Design of a minibinder against an archaeal UvrB/UvrC motif-containing protein

The starting design was a 68-residue minibinder with two helices, rich in charged side chains. It had no well-defined position on its target, a UvrB/UvrC motif-containing protein from Archaea, of which the sequence below may be a single domain.

Target: MVMEHLRQYSKKQLESKSTSELEWHYMDAYKIAHSSGMIENDSRLKMITGILFGRNELREKLIIKCQIKQRLEEAVRREGYEEAATFRDMLKHYEQHIMG

Starting design: SELERLERREDKLEDAVARANQALDEAKKEGGKGSEARAERLDRRLDRLLRKIEELDRAIEEIERRSQ

Predicted structure:
Amino acid sequence: MVMEHLRQYSKKQLESKSTSELEWHYMDAYKIAHSSGMIENDSRLKMITGILFGRNELREKLIIKCQIKQRLEEAVRREGYEEAATFRDMLKHYEQHIMG
Amino acid sequence: SELERLERREDKLEDAVARANQALDEAKKEGGKGSEARAERLDRRLDRLLRKIEELDRAIEEIERRSQ
């Protein structure tokens, strides 16, 4: 069994990742929690947001915010409005829970 | 409107941040003296872009505040 391909990491494994590496994990966890209506209660999303919030890396956090905005804009240009709504909601969540 | 112009300008800057960050990651992977100079230029560009975005955010907030 190849555990790295399952997208399931322990808290310690996630804590060892750089902020830029956590970008993908945050977006993936958010999309899954969003699709299941579990934003407030998903344990994986909670772990990742807690780790990111606790880091004193303002520049790296701002870069991730810009990347979420870019994906929102791309989704709107492609007329993928369901996906755009997800990124819009993700951006609000990111601003509230990770940027402070 | 003024708000729409500022938002479009901010979107362009955010696109530039994403591209500069990707280029910075690539420069760091290559290593060497040429790559160090490029990484430093990209690092300064990122700082400038993020400062401009913060300025636009404040201007947008002020416009929104005045319309209340």

All structures and effects described here came from computed models of the complex, and none was measured. Each mutant was made from the running best and compared with it. Mutations always refer to the binder.

1. A18L was predicted to strengthen binding. With alanine at this position in helix 1, the binder could not be placed reliably. With leucine it could, and Leu18 lay against the target's Cys66, Gln67 and Gln70. Leucine reaches farther than alanine and can cover both a cysteine and the nonpolar stems of glutamines, which probably gave the helix an anchor. This mutant became the running best.

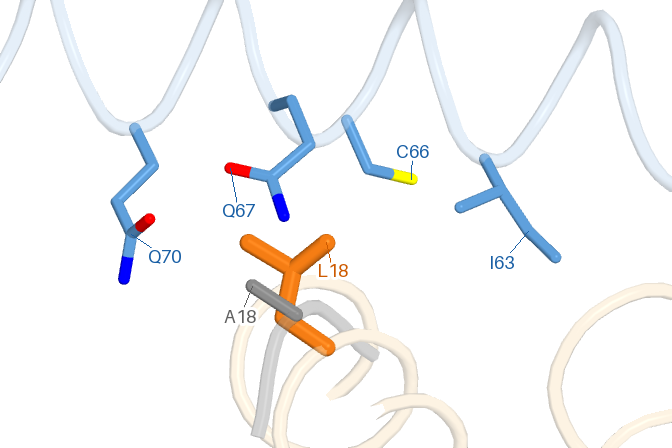
A18L beside target Ile63, Cys66, Gln67 and Gln70, with the old side chain gray, the new one orange and target residues blue. Only one of the repeated predictions is pictured each time, with dashes for its possible hydrogen bonds; a bond that most other predictions lack is treated as absent in the text.

2. With D11S, predicted binding was much stronger. Asp11, in helix 1, had sat close to the target's Glu73, putting negative charges side by side. Ser11 formed a hydrogen bond to that same glutamate. A small, neutral hydroxyl can donate a hydrogen bond to a carboxylate, so the mutation apparently turned a repulsion into an attraction. It was carried forward together with A18L.

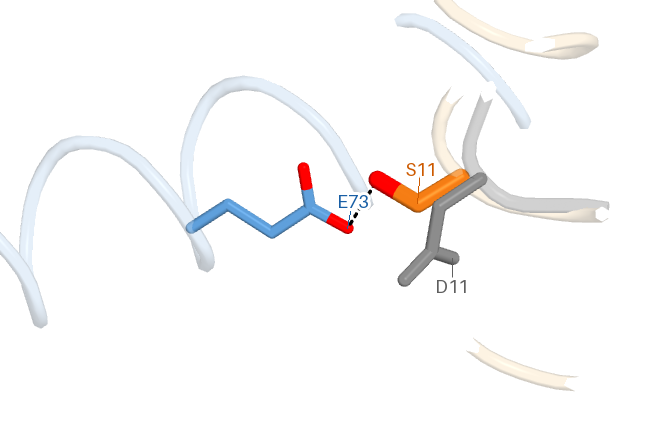
D11S and the target's Glu73.

3. L18F was computed to be highly unfavorable. The leucine had fitted against target Cys66, Gln67 and Gln70, whereas the phenylalanine mutant had no dependable binding position. Both residues are hydrophobic, but the ring is larger and more rigid. Taken with the original alanine, this suggested that the site needed a side chain of intermediate size. Leu18 was kept.

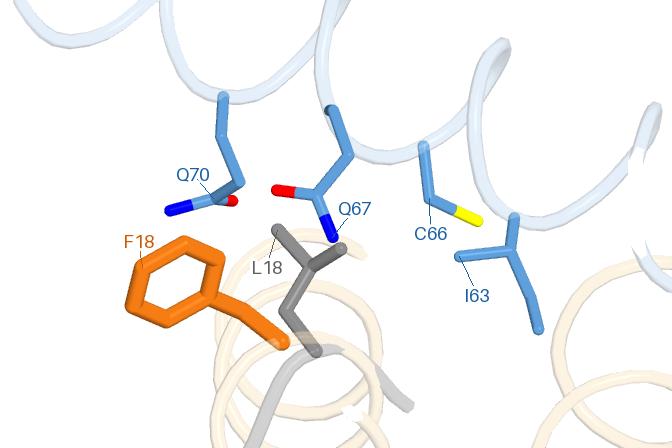
L18F with target Ile63, Cys66, Gln67 and Gln70.

4. Together, E10T and L46Y were predicted to destabilize the complex greatly. Glu10 in helix 1 had formed a salt bridge with the target's Lys69, and Leu46 in helix 2 had rested on the target's Arg59. The mutant could not be placed with any certainty. Threonine lacks the charge for the salt bridge, and tyrosine may have been too bulky beside the arginine, but their effects could not be separated. Neither mutation was retained.

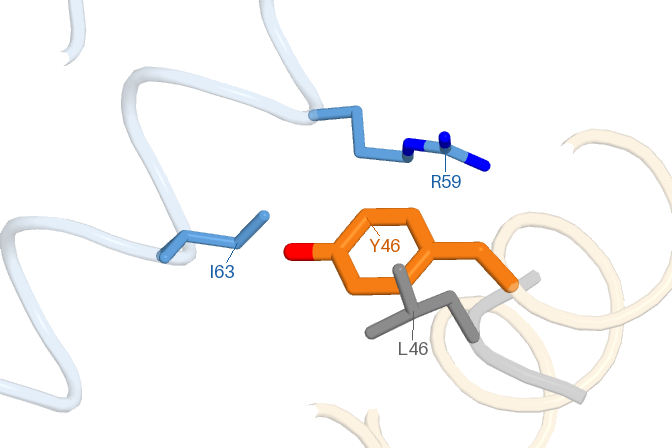
L46Y near target Arg59 and Ile63, with the mutant laid onto the earlier design's pose.

5. The pair E14H and L46V was expected to hurt binding badly. Glu14, in helix 1, had lain against target Cys66 and Lys69 and made a salt bridge with the lysine, although it was also near the like-charged Glu73. His14 kept the packing and lost both charge interactions. Val46 still met target Arg59, but the binder shifted and its Leu50 came away from that arginine. Binder Asp15 also moved away from target Glu73. The disturbed packing may have outweighed the relief from repulsion, though either mutation could have caused it. The running best stayed as it was.

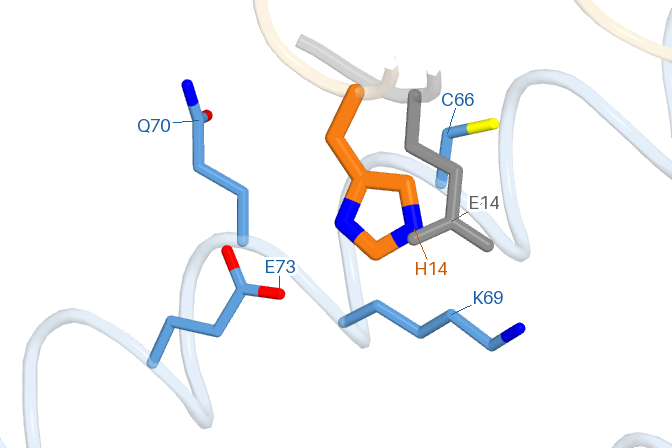
E14H among target Cys66, Lys69, Gln70 and Glu73.

6. L24Q was predicted to weaken binding. Leu24, farther along helix 1, had only grazed the target's Arg59, and Gln24 did the same. The contacts therefore did not explain the result. Leucine may have helped hold the binder's own helices together, but that remained a guess. The mutation was dropped.

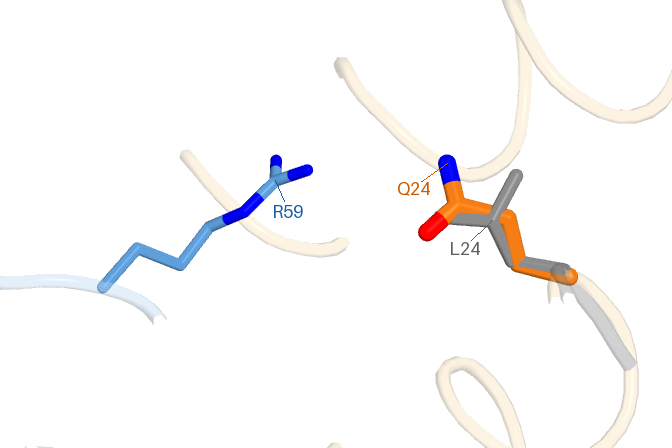
L24Q and the target's Arg59.

7. Predicted binding was weaker with D43A. Asp43, in helix 2, had held the target's Arg59 through a salt bridge and a hydrogen bond involving the backbone. Alanine, with no charge and little reach, made only marginal contact with it. A new salt bridge between binder Asp57 and target Lys69 did not make up the difference. This pointed to a real contribution from the acid facing Arg59, and Asp43 stayed.

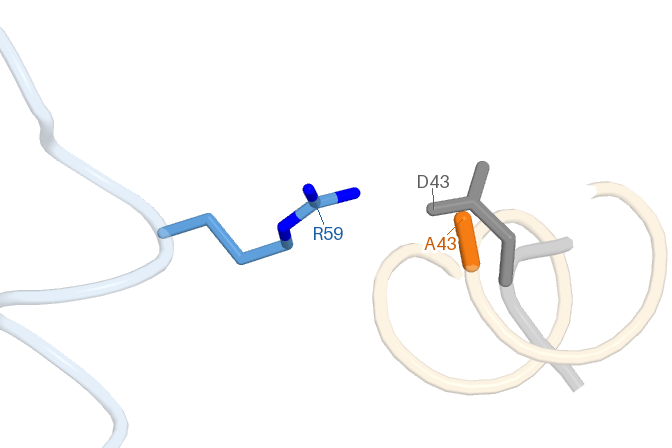
D43A next to the target's Arg59.

8. L50I was computed to be strongly unfavorable. Like the leucine it replaced in helix 2, Ile50 packed against target Arg59 and Leu62, but Val17 on the binder's other helix lost its contact with target Cys66. Isoleucine has the same size as leucine and branches closer to the backbone. That difference in shape may have altered how the two helices sat on the target, although the visible change was small for so large an effect. Leucine was retained.

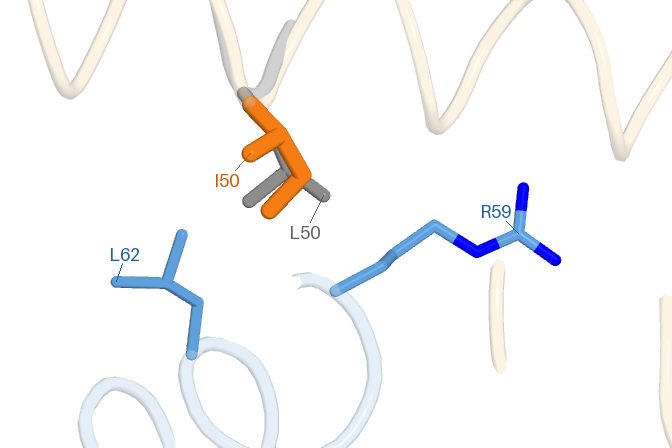
L50I with target Arg59 and Leu62.

9. Combining S11D with L46M was predicted to weaken binding sharply. Restoring the aspartate removed the hydrogen bond from Ser11 to target Glu73, and Asp11 now paired with target Lys69. Met46 lay against target Ile63, whereas the leucine had lain against Arg59, and binder Asp43 lost its backbone hydrogen bond to that arginine. The result agreed with the earlier preference for serine at position 11, but the looser hold on Arg59 could also have contributed. Both mutations were discarded.

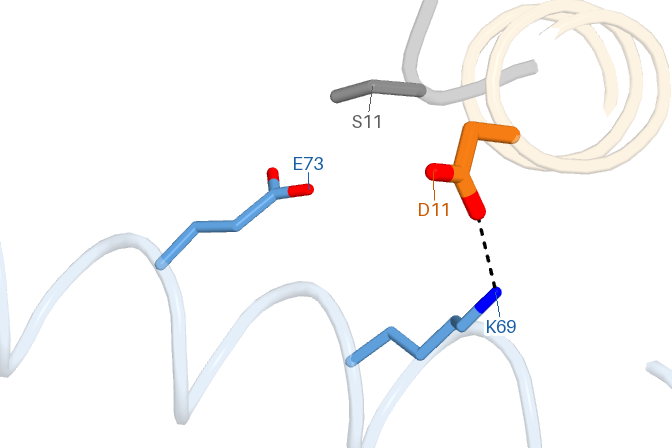
S11D with target Lys69 and Glu73.

10. With L50E, predicted binding was far weaker. Glu50 still lay against target Arg59 and Leu62, but it brought a carboxylate into a partly nonpolar site and formed no salt bridge with the arginine. Contacts also changed along helix 1, where Glu10 lost its salt bridge to target Lys69, Ser11 lost its hydrogen bond to target Glu73, and Glu14 no longer packed on Lys69. In exchange, binder Glu14 paired with target Lys65 and binder Ile53 met target Leu62. The charge at position 50 seemed to unsettle the whole interface, and it was not adopted.

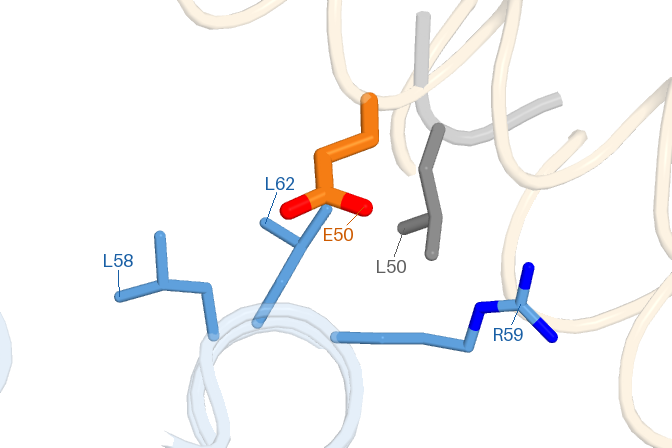
L50E beside target Leu58, Arg59 and Leu62.

11. D47S and L50D together were expected to hurt a great deal. Asp47, in helix 2, had made a salt bridge with target Arg59, while Leu50 had covered Arg59 and Leu62. The mutant had no settled position on the target. Moving the negative charge one helical turn along apparently could not replace the original combination of salt bridge and nonpolar packing, though the share due to each mutation was unknown. The running best was unchanged.

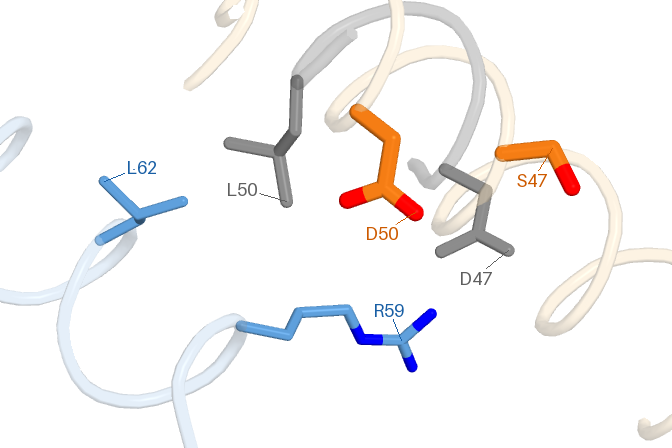
L50D and D47S near target Arg59 and Leu62, with the mutant laid onto the earlier design's pose.

12. L46D was predicted to destabilize the complex severely. The packing of Leu46 against target Arg59 gave way to a model in which the binder's location was uncertain. An aspartate might seem a natural partner for arginine, but binder Asp43 and Asp47 already filled that role. Another acid probably crowded like charges together while removing cover from the arginine's hydrocarbon stem. Leu46 remained in place.

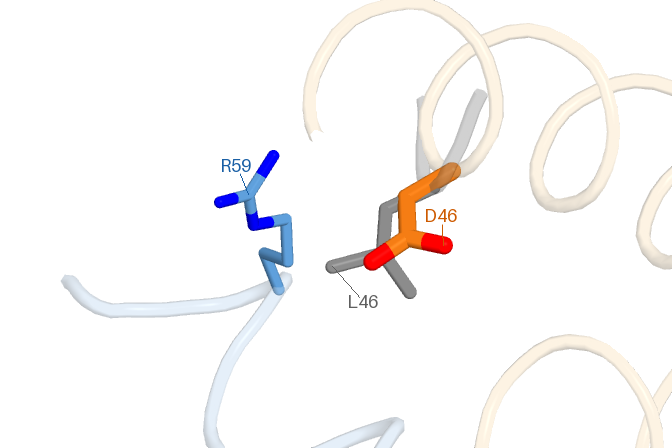
L46D near target Arg59, with the mutant laid onto the earlier design's pose.

13. L50N was computed to be very unfavorable. The leucine's contacts with target Arg59 and Leu62 were replaced by no reliable arrangement at all. Asparagine is close to leucine in shape, but it is polar and less suited to a helix. Because it is neutral, unwanted charge could not be the whole explanation at position 50. With the isoleucine and glutamate results, this suggested a need for both leucine's nonpolar surface and its shape. The mutant was set aside.

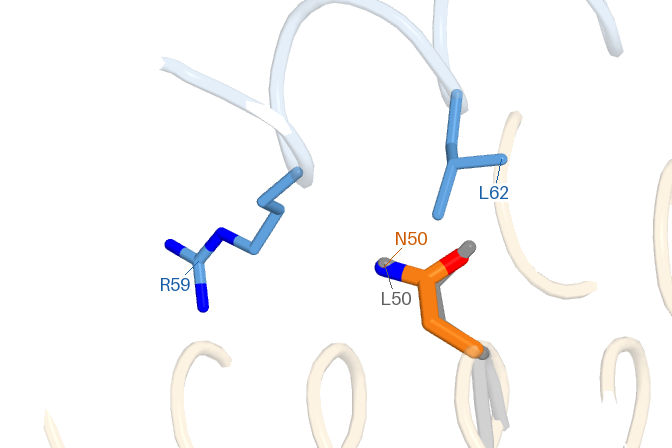
L50N near target Arg59 and Leu62, with the mutant laid onto the earlier design's pose.

14. Predicted binding was much weaker when L46I was combined with L50E. Both leucines had packed against target Arg59, and Leu50 against Leu62 as well. Without them the binder took up no clear position. L50E had already been very unfavorable alone, so this mutant said little about isoleucine at position 46. Neither mutation was carried forward.

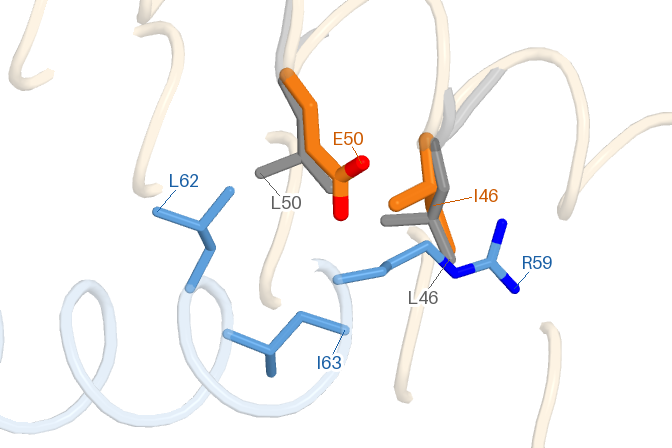
L50E and L46I near target Arg59, Leu62 and Ile63, with the mutant laid onto the earlier design's pose.

15. S11N with D43Y was predicted to weaken binding greatly. Asn11 made no lasting contact with the target, whereas the serine had bonded to Glu73. Tyr43 gave up the aspartate's hold on target Arg59 and only brushed target Arg78, Glu83 and Phe87 as the binder shifted. Binder Leu18 came off target Cys66, and binder Asp47 lost its salt bridge to Arg59. Binder Asp15 was no longer near target Glu73, but this was evidently little compensation. Removing polar anchors from both helices at once probably let the binder slide, and the pair was dropped.

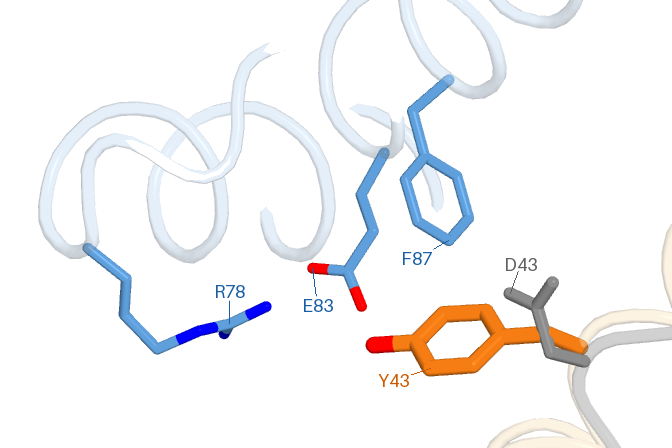
D43Y with target Arg78, Glu83 and Phe87, with the old binder laid onto the new pose.

16. E14Y was expected to hurt binding. Tyr14 packed against target Lys69 and formed a hydrogen bond with it, but the glutamate's salt bridge to Lys69 and packing on Cys66 were gone, as was its repulsion with Glu73. Elsewhere, binder Asp15 left target Glu73 and bonded to Gln70, and binder Asp57 paired with target Lys69. These gains made the outcome hard to read from contacts alone. The large ring may have kept helix 1 from lying closely over Cys66. The running best kept Glu14.

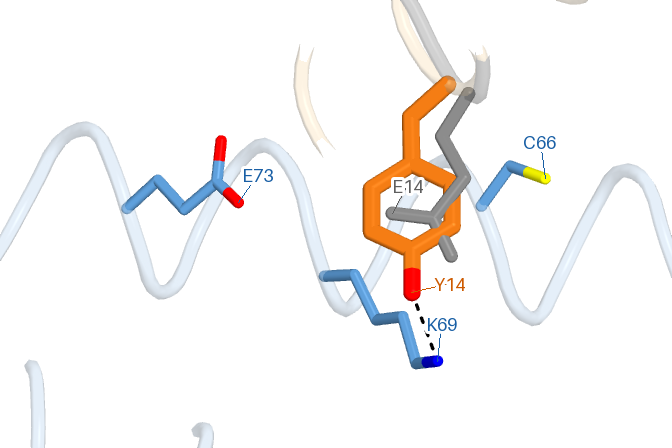
E14Y with target Cys66, Lys69 and Glu73.

17. E54L was predicted to be strongly destabilizing to the complex. Glu54, in helix 2, had been in light contact with target Leu58 and Leu62, so a leucine might have been expected to suit those neighbors. However, the binder adopted a different pose, in which Leu54 only skimmed target Thr86 and Met90. The added nonpolar surface may have encouraged a competing, poorer arrangement. The mutation was not kept.

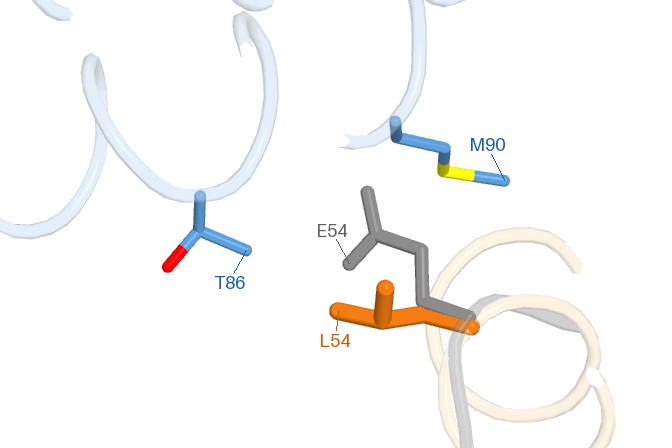
E54L with target Thr86 and Met90, with the old binder laid onto the new pose.

18. The combination of D43R and D57I was computed to be highly unfavorable. Asp43 had been paired with target Arg59, and Asp57, farther along helix 2, had been at the fringe of target Lys65. The mutant sat in a different pose. Arg43 formed a salt bridge with target Glu74 but lay near the like-charged Arg71, while Ile57 packed against target His93, Tyr94 and His97. Removing acids that faced basic residues plausibly displaced the binder, though neither mutation was tested alone. The running best stood.

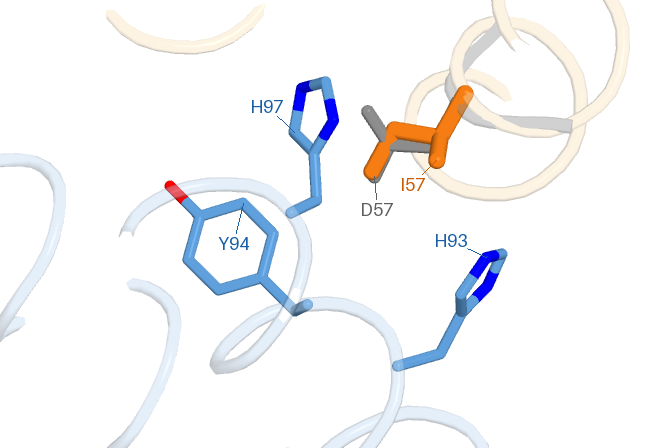
D57I with target His93, Tyr94 and His97, with the old binder laid onto the new pose.

19. E14A together with E61D was predicted to strengthen binding. Ala14 gave up the glutamate's salt bridge to target Lys69, escaped the repulsion from Glu73, and packed against Cys66 and Gln70. Binder Glu10 now also packed on target Lys69, Ile53 on Cys66 and Glu54 on Leu62, while Asp15 moved away from Glu73. Histidine and tyrosine at position 14 had removed the same repulsions without benefit, so alanine's small size may have mattered by letting the helices settle closer. Position 61 made no consistent target contact as either glutamate or aspartate, but its contribution could not be excluded. Both mutations were carried forward.

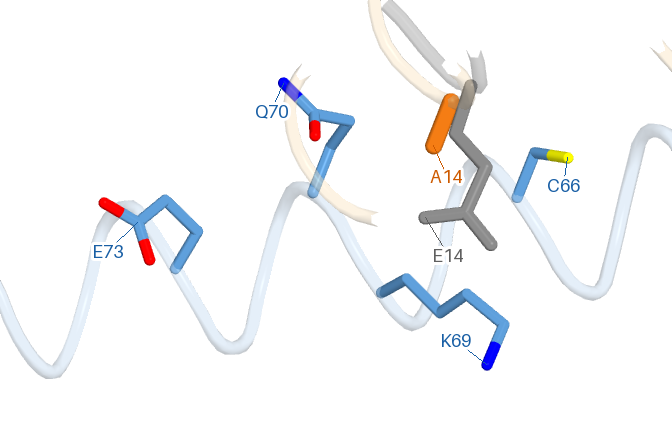
E14A among target Cys66, Lys69, Gln70 and Glu73.

The best design overall carried D11S, E14A, A18L and E61D. Its predicted binding was far stronger than that of the starting design, and its interface was modelled with confidence.

Final design: SELERLERRESKLADAVLRANQALDEAKKEGGKGSEARAERLDRRLDRLLRKIEELDRAIDEIERRSQ

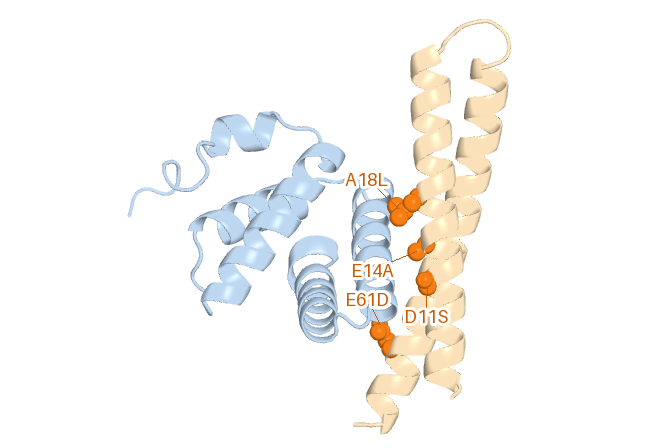
The whole final complex, with the target pale blue, the binder pale orange and side chains that differ from the start shown as orange spheres.

The predictions favored a binder that laid both helices along the target's helical surface from Leu58 to Glu73, with nonpolar residues in the middle and acids facing the basic side chains. On binder helix 1, Ala14, Val17 and Leu18 gathered around target Cys66, with Leu18 also covering Gln67 and Gln70, and Asn21 resting on Ile63. Position 18 did best with leucine. Position 14 appeared to suit a small residue, although alanine was tested only alongside E61D. Binder Glu10 supplied an acid for target Lys69, and position 11 favored a small neutral residue over an acid near target Glu73.

On binder helix 2, the predictions favored surrounding target Arg59 with acids at positions 43 and 47 for its charge and leucines at 46 and 50 for its stem. Leu50 also met target Leu62 and tolerated none of the replacements tried, even isoleucine. Binder Ile53 and Glu54 extended the packing over target Cys66 and Leu62, and Asp57 paired with target Lys65 and Lys69 despite lying near Glu95. The models disfavored aromatic rings at binder positions 14 and 18, an acid at 46, polar or charged residues at 50, loss of the acid at 43, glutamine at 24 and leucine at 54.